Changes to a minibinder against a DUF4315 family protein

The target is a DUF4315 family protein from the *Bacillus cereus* group, and the sequence used may be a single domain of it. The binder is a 93-residue minibinder.

Target sequence: MSDRIKKLEEKIANREQRIEKINDNLKDEKSRLEKDKQLLFNLKYSEVFKRLQETGVSPDEALKALDNEVEKNKLKLK
Starting binder sequence: SKKELKKLLKAAIKVIEKFIKINDGKDSKVSERFQFLKKFIKNMLKNSDNFSIKEIKEQLKMLLELVASLAKKNKLLTPKSQKIIDDILKEID

Backbone model:
Amino acid sequence: MSDRIKKLEEKIANREQRIEKINDNLKDEKSRLEKDKQLLFNLKYSEVFKRLQETGVSPDEALKALDNEVEKNKLKLK
Amino acid sequence: SKKELKKLLKAAIKVIEKFIKINDGKDSKVSERFQFLKKFIKNMLKNSDNFSIKEIKEQLKMLLELVASLAKKNKLLTPKSQKIIDDILKEID
């Protein structure tokens, strides 16, 4: 009886520890993913802006060309 | 020098936020354009270690020219905000 209870208590504790480690790893991966998304955004649009600047497009024309990308950002809330 | 560039990035964000506030309730397309430009600068600030000093200077210059053009076209540009933008551009060079 008490040996069975003790073994279950150890099993529960071990499972709780594994869950905590998984949660920590999940938080780390979410943070890395968000950073990668931010870097992708800057790399993608910095290249677009650089090419527009090289072709002599005015700032107003560049903003108009980006309206589709602005619309996409509305669909990505937060 | 990256520390100084981070100060300039923060100043640029504050200018854009003022334009968004002034334009509040007027033209949603203009607000969306400023939000996009602000997001670009905020991401650069948060991830400044992933950009060279040259890349930050080039991108901030380009972004501020877009901000100034958008603000001028929509009658949001004041002598004070123009001076702030000009001061940032001067520090980049």

No laboratory measured anything here: the structures are computed, and each effect was called from how a structure prediction model rated the interface.

The site lies almost entirely on target helices. Its greasy center includes L39, F41, Y45, F49, L63 and V70, with P59 to one side. Charged residues surround it, among them K35, K74, D60 and D67. In the starting model, binder helix 2 supplies F36 and F40 to the aromatic center, R33 to D67, and N47 to K35, Q38 and L39. Helix 3 adds M62 and L66 against F49, and K73 pairs with D60.

Trial 1. The replacements were E32Y, on helix 2, and Q59P, on helix 3. Together they ranked level with the starting design, which stayed the running best. E32 had formed a salt bridge with target K74 but also sat near the like-charged E71. Y32 touched V70 instead, while P59 kept only a marginal contact with S46. Losing the salt bridge and the repulsion together may have roughly balanced out.

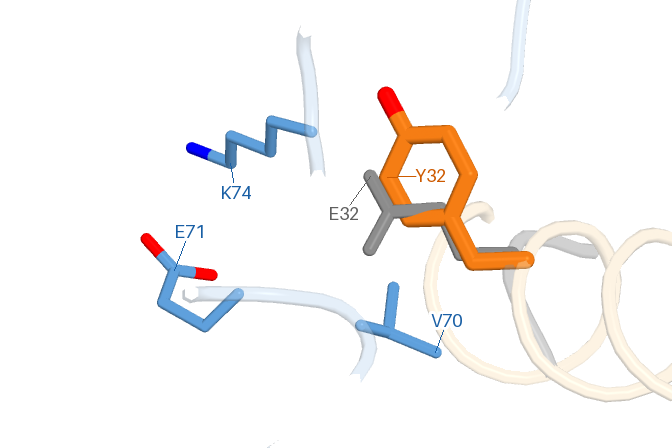
E32Y on the binder, with target residues V70, E71 and K74; the old side chain is gray, the new one orange and the target blue. Each close-up shows one of several predicted models, with close polar atoms joined by dashes; some don't hold up in repeat predictions, and the text doesn't count them.

Trial 2. F51L, in the loop after helix 2, was combined with E65W on helix 3. The calculation saw no real difference from the running best, so neither was kept. L51 held on to target L39 but lost N42. W65 gained contact with S58, P59 and A62, where E65 had made almost none. Elsewhere, F40 lost its backbone hydrogen bond to N42, and F36 its contact with E69, which may have offset the tryptophan's new surface.

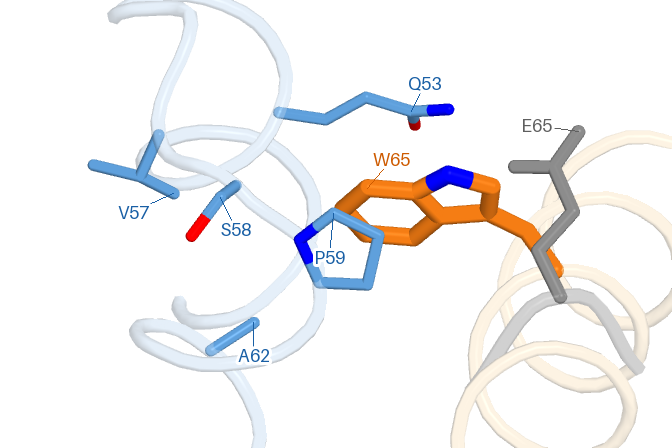
E65W on the binder, with target residues Q53, V57, S58, P59 and A62.

Trial 3. Two helix 2 replacements, R33W and F36K, were made together. The pair was disfavored by the calculation, and the running best was unchanged. R33 had paired with target D67 and lain against L63; F36 had sat among F41, Y45, F49, E69, V70 and N73. Neither new side chain was placed with confidence. A likely reason is that the pair gave up a positive charge facing D67 and put one into a greasy pocket, though the two effects cannot be separated.

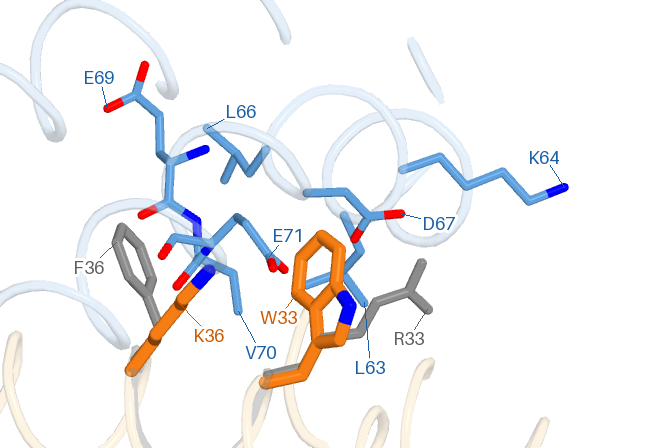
F36K and R33W laid onto the earlier design's pose, with target residues L63, K64, L66, D67, E69, V70 and E71.

Trial 4. N47F, on helix 2, was tested alone. It ranked about even with the running best and was not carried forward. N47 had touched target K35 and L39 and hydrogen-bonded to Q38. F47 covered all three residues but could not keep that hydrogen bond, although neighboring K46 now made one to Q38. Greasy contact probably replaced polar contact at little net gain.

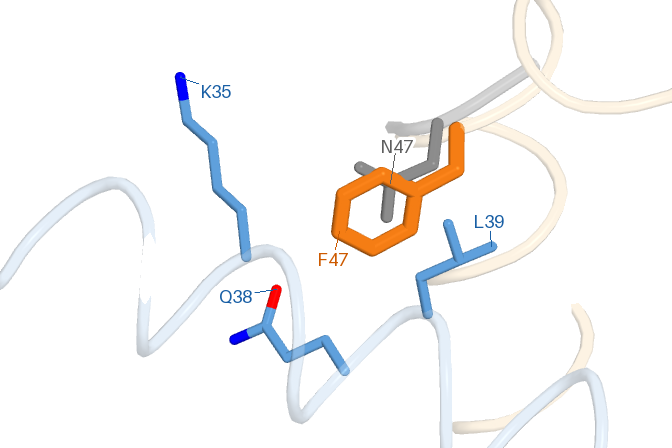
N47F on the binder, with target residues K35, Q38 and L39.

Trial 5. K46N and N47Q, neighbors on helix 2, were introduced together. The calculation rated the result as equivalent, and the running best stood. N46, like K46 before it, had only slight contact with target Q38. Q47 kept the hydrogen bond to Q38 and the contact with K35 but lost L39. Since glutamine and asparagine carry the same amide group, a small effect is unsurprising.

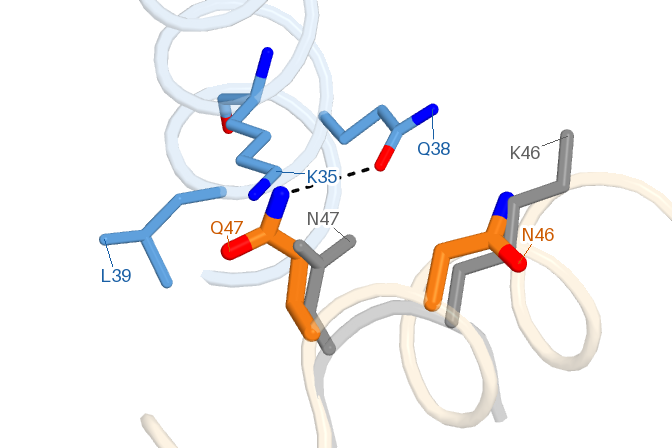
N47Q and K46N on the binder, with target residues K35, Q38 and L39.

Trial 6. R33K was paired with N47F, both on helix 2. This also ranked on a par with the running best, and neither was retained. K33 preserved the salt bridge with target D67 but not the contact with L63. F47 again lay over K35, Q38 and L39. Keeping the positive charge at 33 probably limited the cost, even as F36 and L66 lost contact with F49.

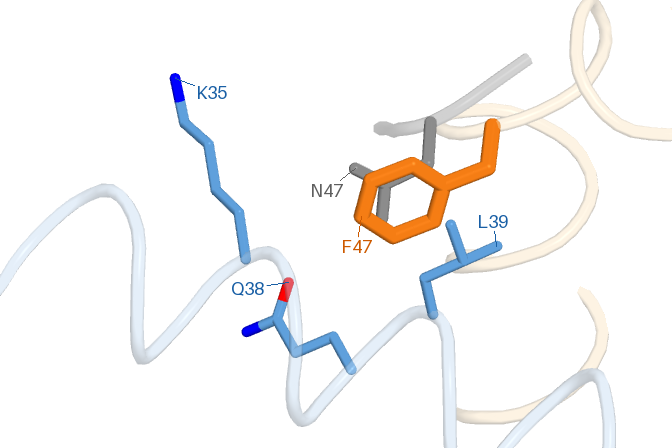
N47F on the binder, with target residues K35, Q38 and L39.

Trial 7. F36R and F40N, both on helix 2, were made together. The design ranked worse, so the running best was kept. F36 and F40 had shared target F41, Y45 and F49, and F40 had also reached N42 and S46. Neither R36 nor N40 was positioned with confidence. Two polar side chains in place of two aromatic ones probably suit this greasy surface poorly.

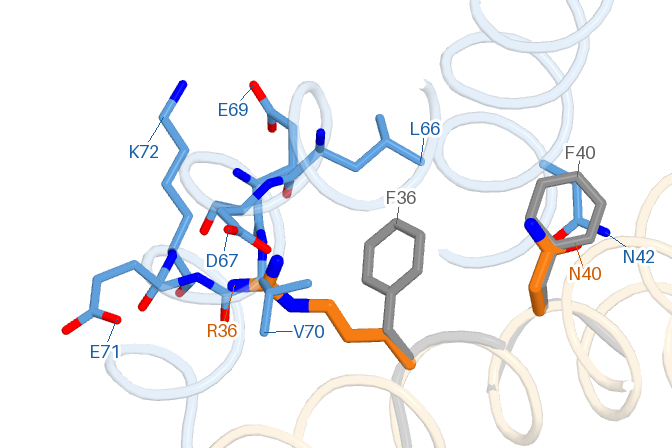
F40N and F36R laid onto the earlier design's pose, with target residues N42, L66, D67, E69, V70, E71 and K72.

Trial 8. F36L and L37A, adjacent on helix 2, came next. The calculation disfavored them, and they were dropped. F36 had its broad set of contacts around target F41, Y45 and F49, whereas L37 only grazed L63. The model was unsure of both new residues. Both replacements shrink a greasy side chain, so lost bulk is a plausible cause, with the larger contact at stake being that of F36.

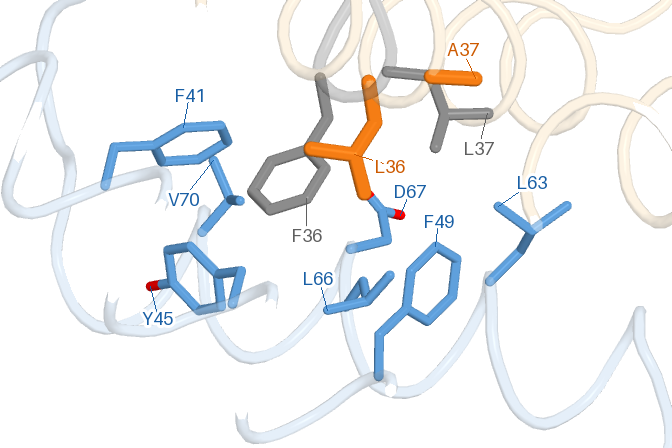
F36L and L37A on the binder, with target residues F41, Y45, F49, L63, L66, D67 and V70.

Trial 9. E32L, on helix 2, was tested by itself. It ranked better and became the new running best. E32's salt bridge with target K74 disappeared, as did its like-charge proximity to E71. L32 made only light contact with V70, E71, K74 and L77. N43 and N50 gained hydrogen bonds to Q38 and K35. Relief from the repulsion near E71 may have helped, but the contacts do not fully explain the gain.

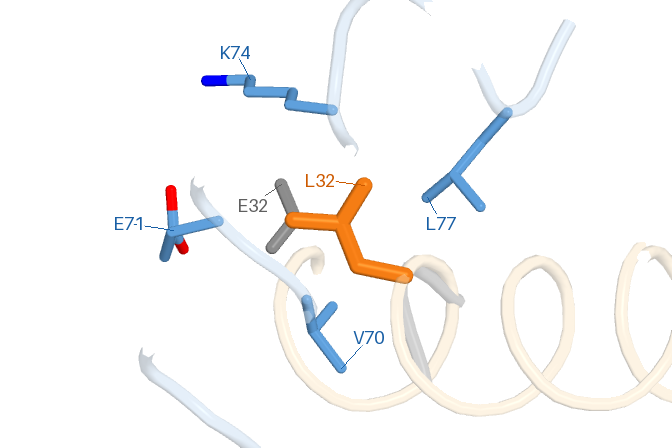
E32L on the binder, with target residues V70, E71, K74 and L77.

Trial 10. On the E32L design, F36L on helix 2 was combined with L66E on helix 3. The pair ranked far worse, and the running best was unchanged. F36 had been against target F41, Y45, F49 and V70, and L66 against F49 and P59. Confidence in both positions was lost. Putting a charged glutamate beside F49 and P59 probably added to the cost of the smaller side chain at 36.

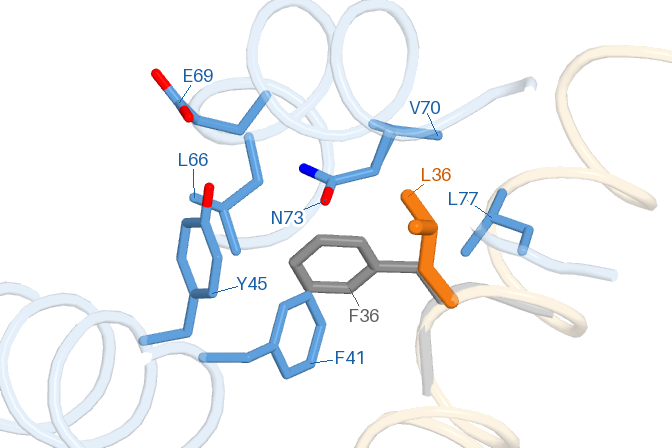
F36L laid onto the earlier design's pose, with target residues F41, Y45, L66, E69, V70, N73 and L77.

Trial 11. Q35I and F40I, on helix 2, were made together. The result ranked worse and was set aside. I35 gained contact with target L77, which Q35 had scarcely met. I40 kept F41, Y45, F49 and the backbone hydrogen bond to N42, but lost side-chain contact with N42 and S46. The smaller, non-aromatic isoleucine probably filled the site at 40 less well.

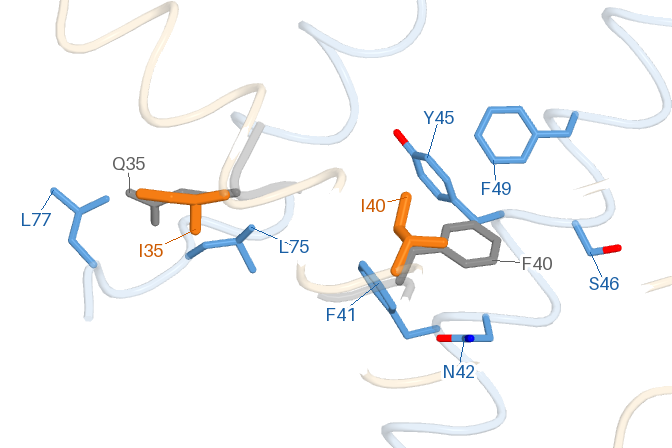
F40I and Q35I on the binder, with target residues F41, N42, Y45, S46, F49, L75 and L77.

Trial 12. L37F on helix 2 was joined by F51L in the loop. The calculation disfavored the combination, and the running best remained. L37 had rested against target L63, and F51 against L39 and N42. Neither replacement was confidently placed. The larger ring at 37 may have fitted badly near L63, but the pairing leaves this uncertain.

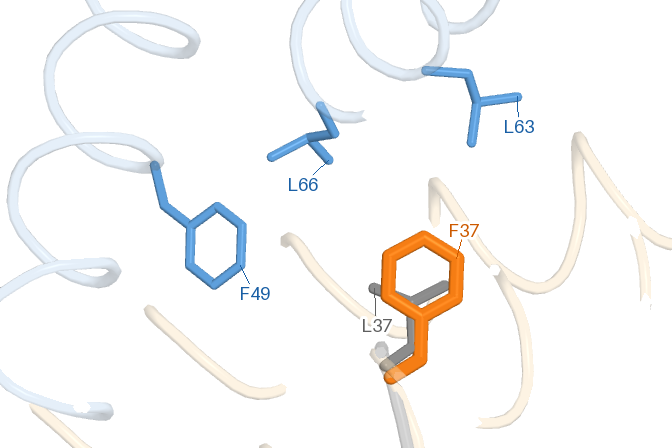
L37F on the binder, with target residues F49, L63 and L66.

Trial 13. M62F and L66I, one turn apart on helix 3, were introduced together. They ranked worse and were not kept. F62 extended M62's contact with target F49 to L52, Q53 and A62. I66, however, gave up L66's contacts with F49 and P59 for A62 and L63. That shift, along with F36 losing F49, may have outweighed what the phenylalanine gained.

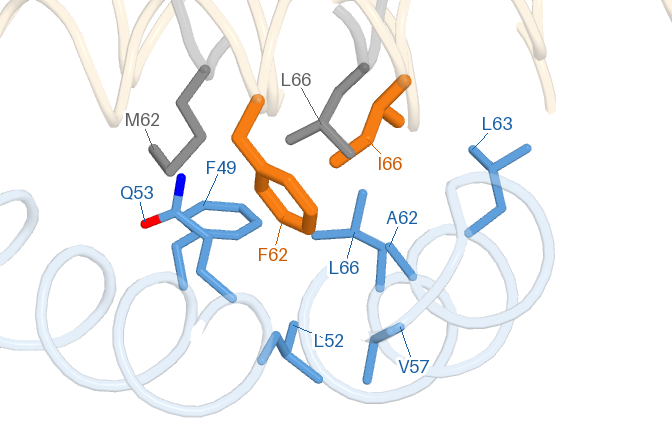
M62F and L66I on the binder, with target residues F49, L52, Q53, V57, A62, L63 and L66.

Trial 14. K29R and N47K, both on helix 2, formed the next pair. The design ranked far worse, leaving the running best in place. K29 had paired with target D67, and N47 had hydrogen-bonded to Q38 and touched L39. The model placed neither new side chain reliably. K29R conserves charge, so the likelier problem is K47, a new positive charge in the neighborhood of K35.

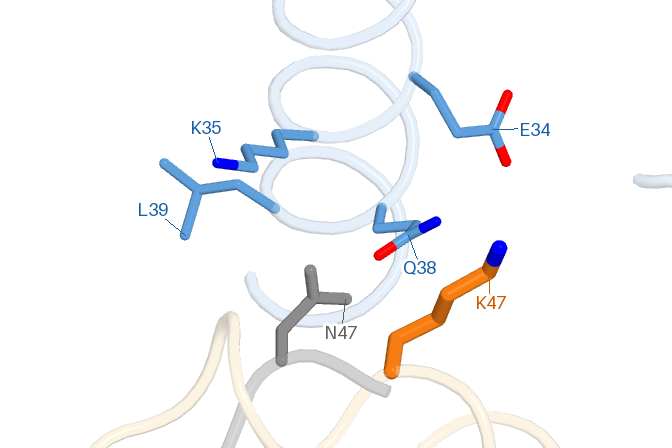
N47K on the binder, with target residues E34, K35, Q38 and L39.

Trial 15. K29R, on helix 2, was combined with M62F, on helix 3. The pair was strongly favored, ranking far better, and both joined E32L in the new running best. R29 kept the salt bridge with target D67. F62 held F49 and added L52 and Q53, while R33 regained L63 and F36 regained E69 and N73. The broader aromatic surface at 62 is a reasonable explanation, though K29R may have contributed.

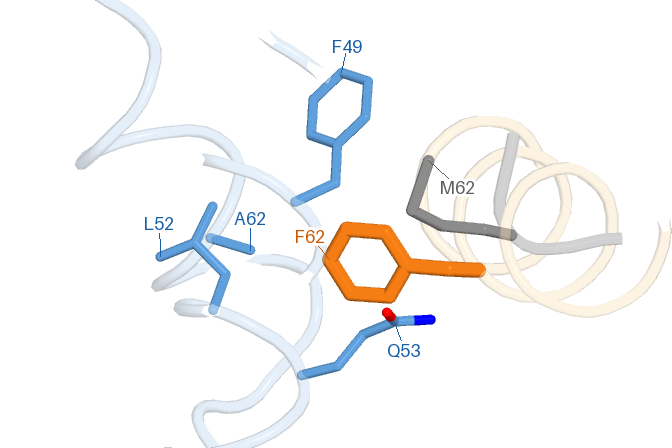
M62F on the binder, with target residues F49, L52, Q53 and A62.

Trial 16. N47F, on helix 2, was paired with L70M, on helix 3. The design ranked better, and both replacements were carried into the new running best. N47's hydrogen bond to target Q38 gave way to F47's contact with K35, Q38 and L39, and K46 gained a hydrogen bond to Q38. M70 kept L70's contact with L63. The added aromatic surface at 47 may have helped, but the trial does not separate the two.

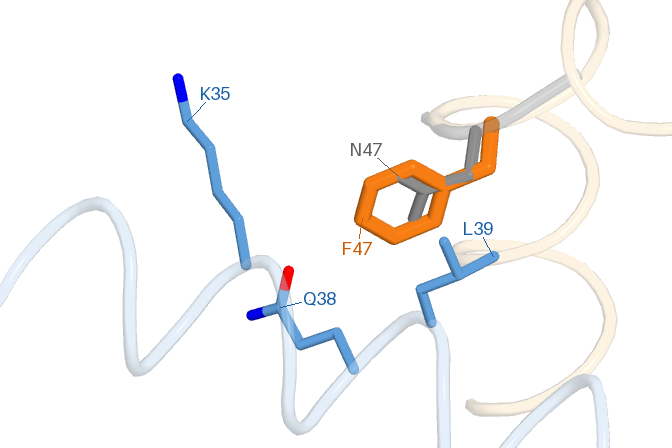
N47F on the binder, with target residues K35, Q38 and L39.

The overall best is therefore the design from trial 16, which carries K29R, E32L, N47F, M62F and L70M. It ranked far better than the starting design, and its predicted interface is confident.

Final binder sequence: SKKELKKLLKAAIKVIEKFIKINDGKDSRVSLRFQFLKKFIKNMLKFSDNFSIKEIKEQLKFLLELVASMAKKNKLLTPKSQKIIDDILKEID

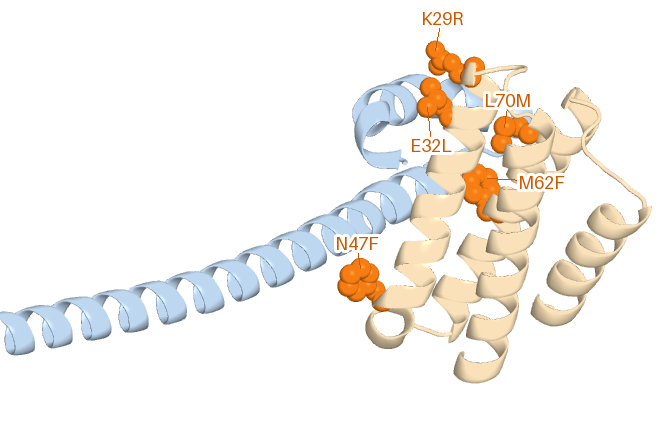
The whole final complex, with the target pale blue, the binder pale orange and the side chains that differ from the start shown as orange spheres.

What this target wants from a binder, so far as the predictions show, is an aromatic core framed by well-placed charge. Binder F36 and F40 sit at its center, against target F41, Y45 and F49. Every design that replaced either one ranked worse, whether the newcomer was charged, polar or merely smaller, although each time another replacement came along. L66 belongs to the same greasy surface: glutamate and isoleucine there both appeared in disfavored pairs, and the isoleucine looks suspect because its partner, M62F, later featured in a strongly favored one. Position 62 seems to suit phenylalanine, provided L66 is left alone.

At the edge, the predictions favor a positive charge at 29 and 33, facing target D67. Lysine and arginine both appeared at each position in designs that held their rank or improved. Position 32 is better without glutamate's negative charge near E71; leucine was favored alone, while tyrosine, tested with Q59P, made no difference. Position 47 accepts asparagine, glutamine or phenylalanine. Phenylalanine was neutral alone in the starting design and part of a gain only later, beside L70M, so its benefit may depend on context. Lysine there is best avoided, given the nearby K35. Above all, the predictions advise against putting charged or polar side chains into the aromatic center, or trimming the rings that fill it.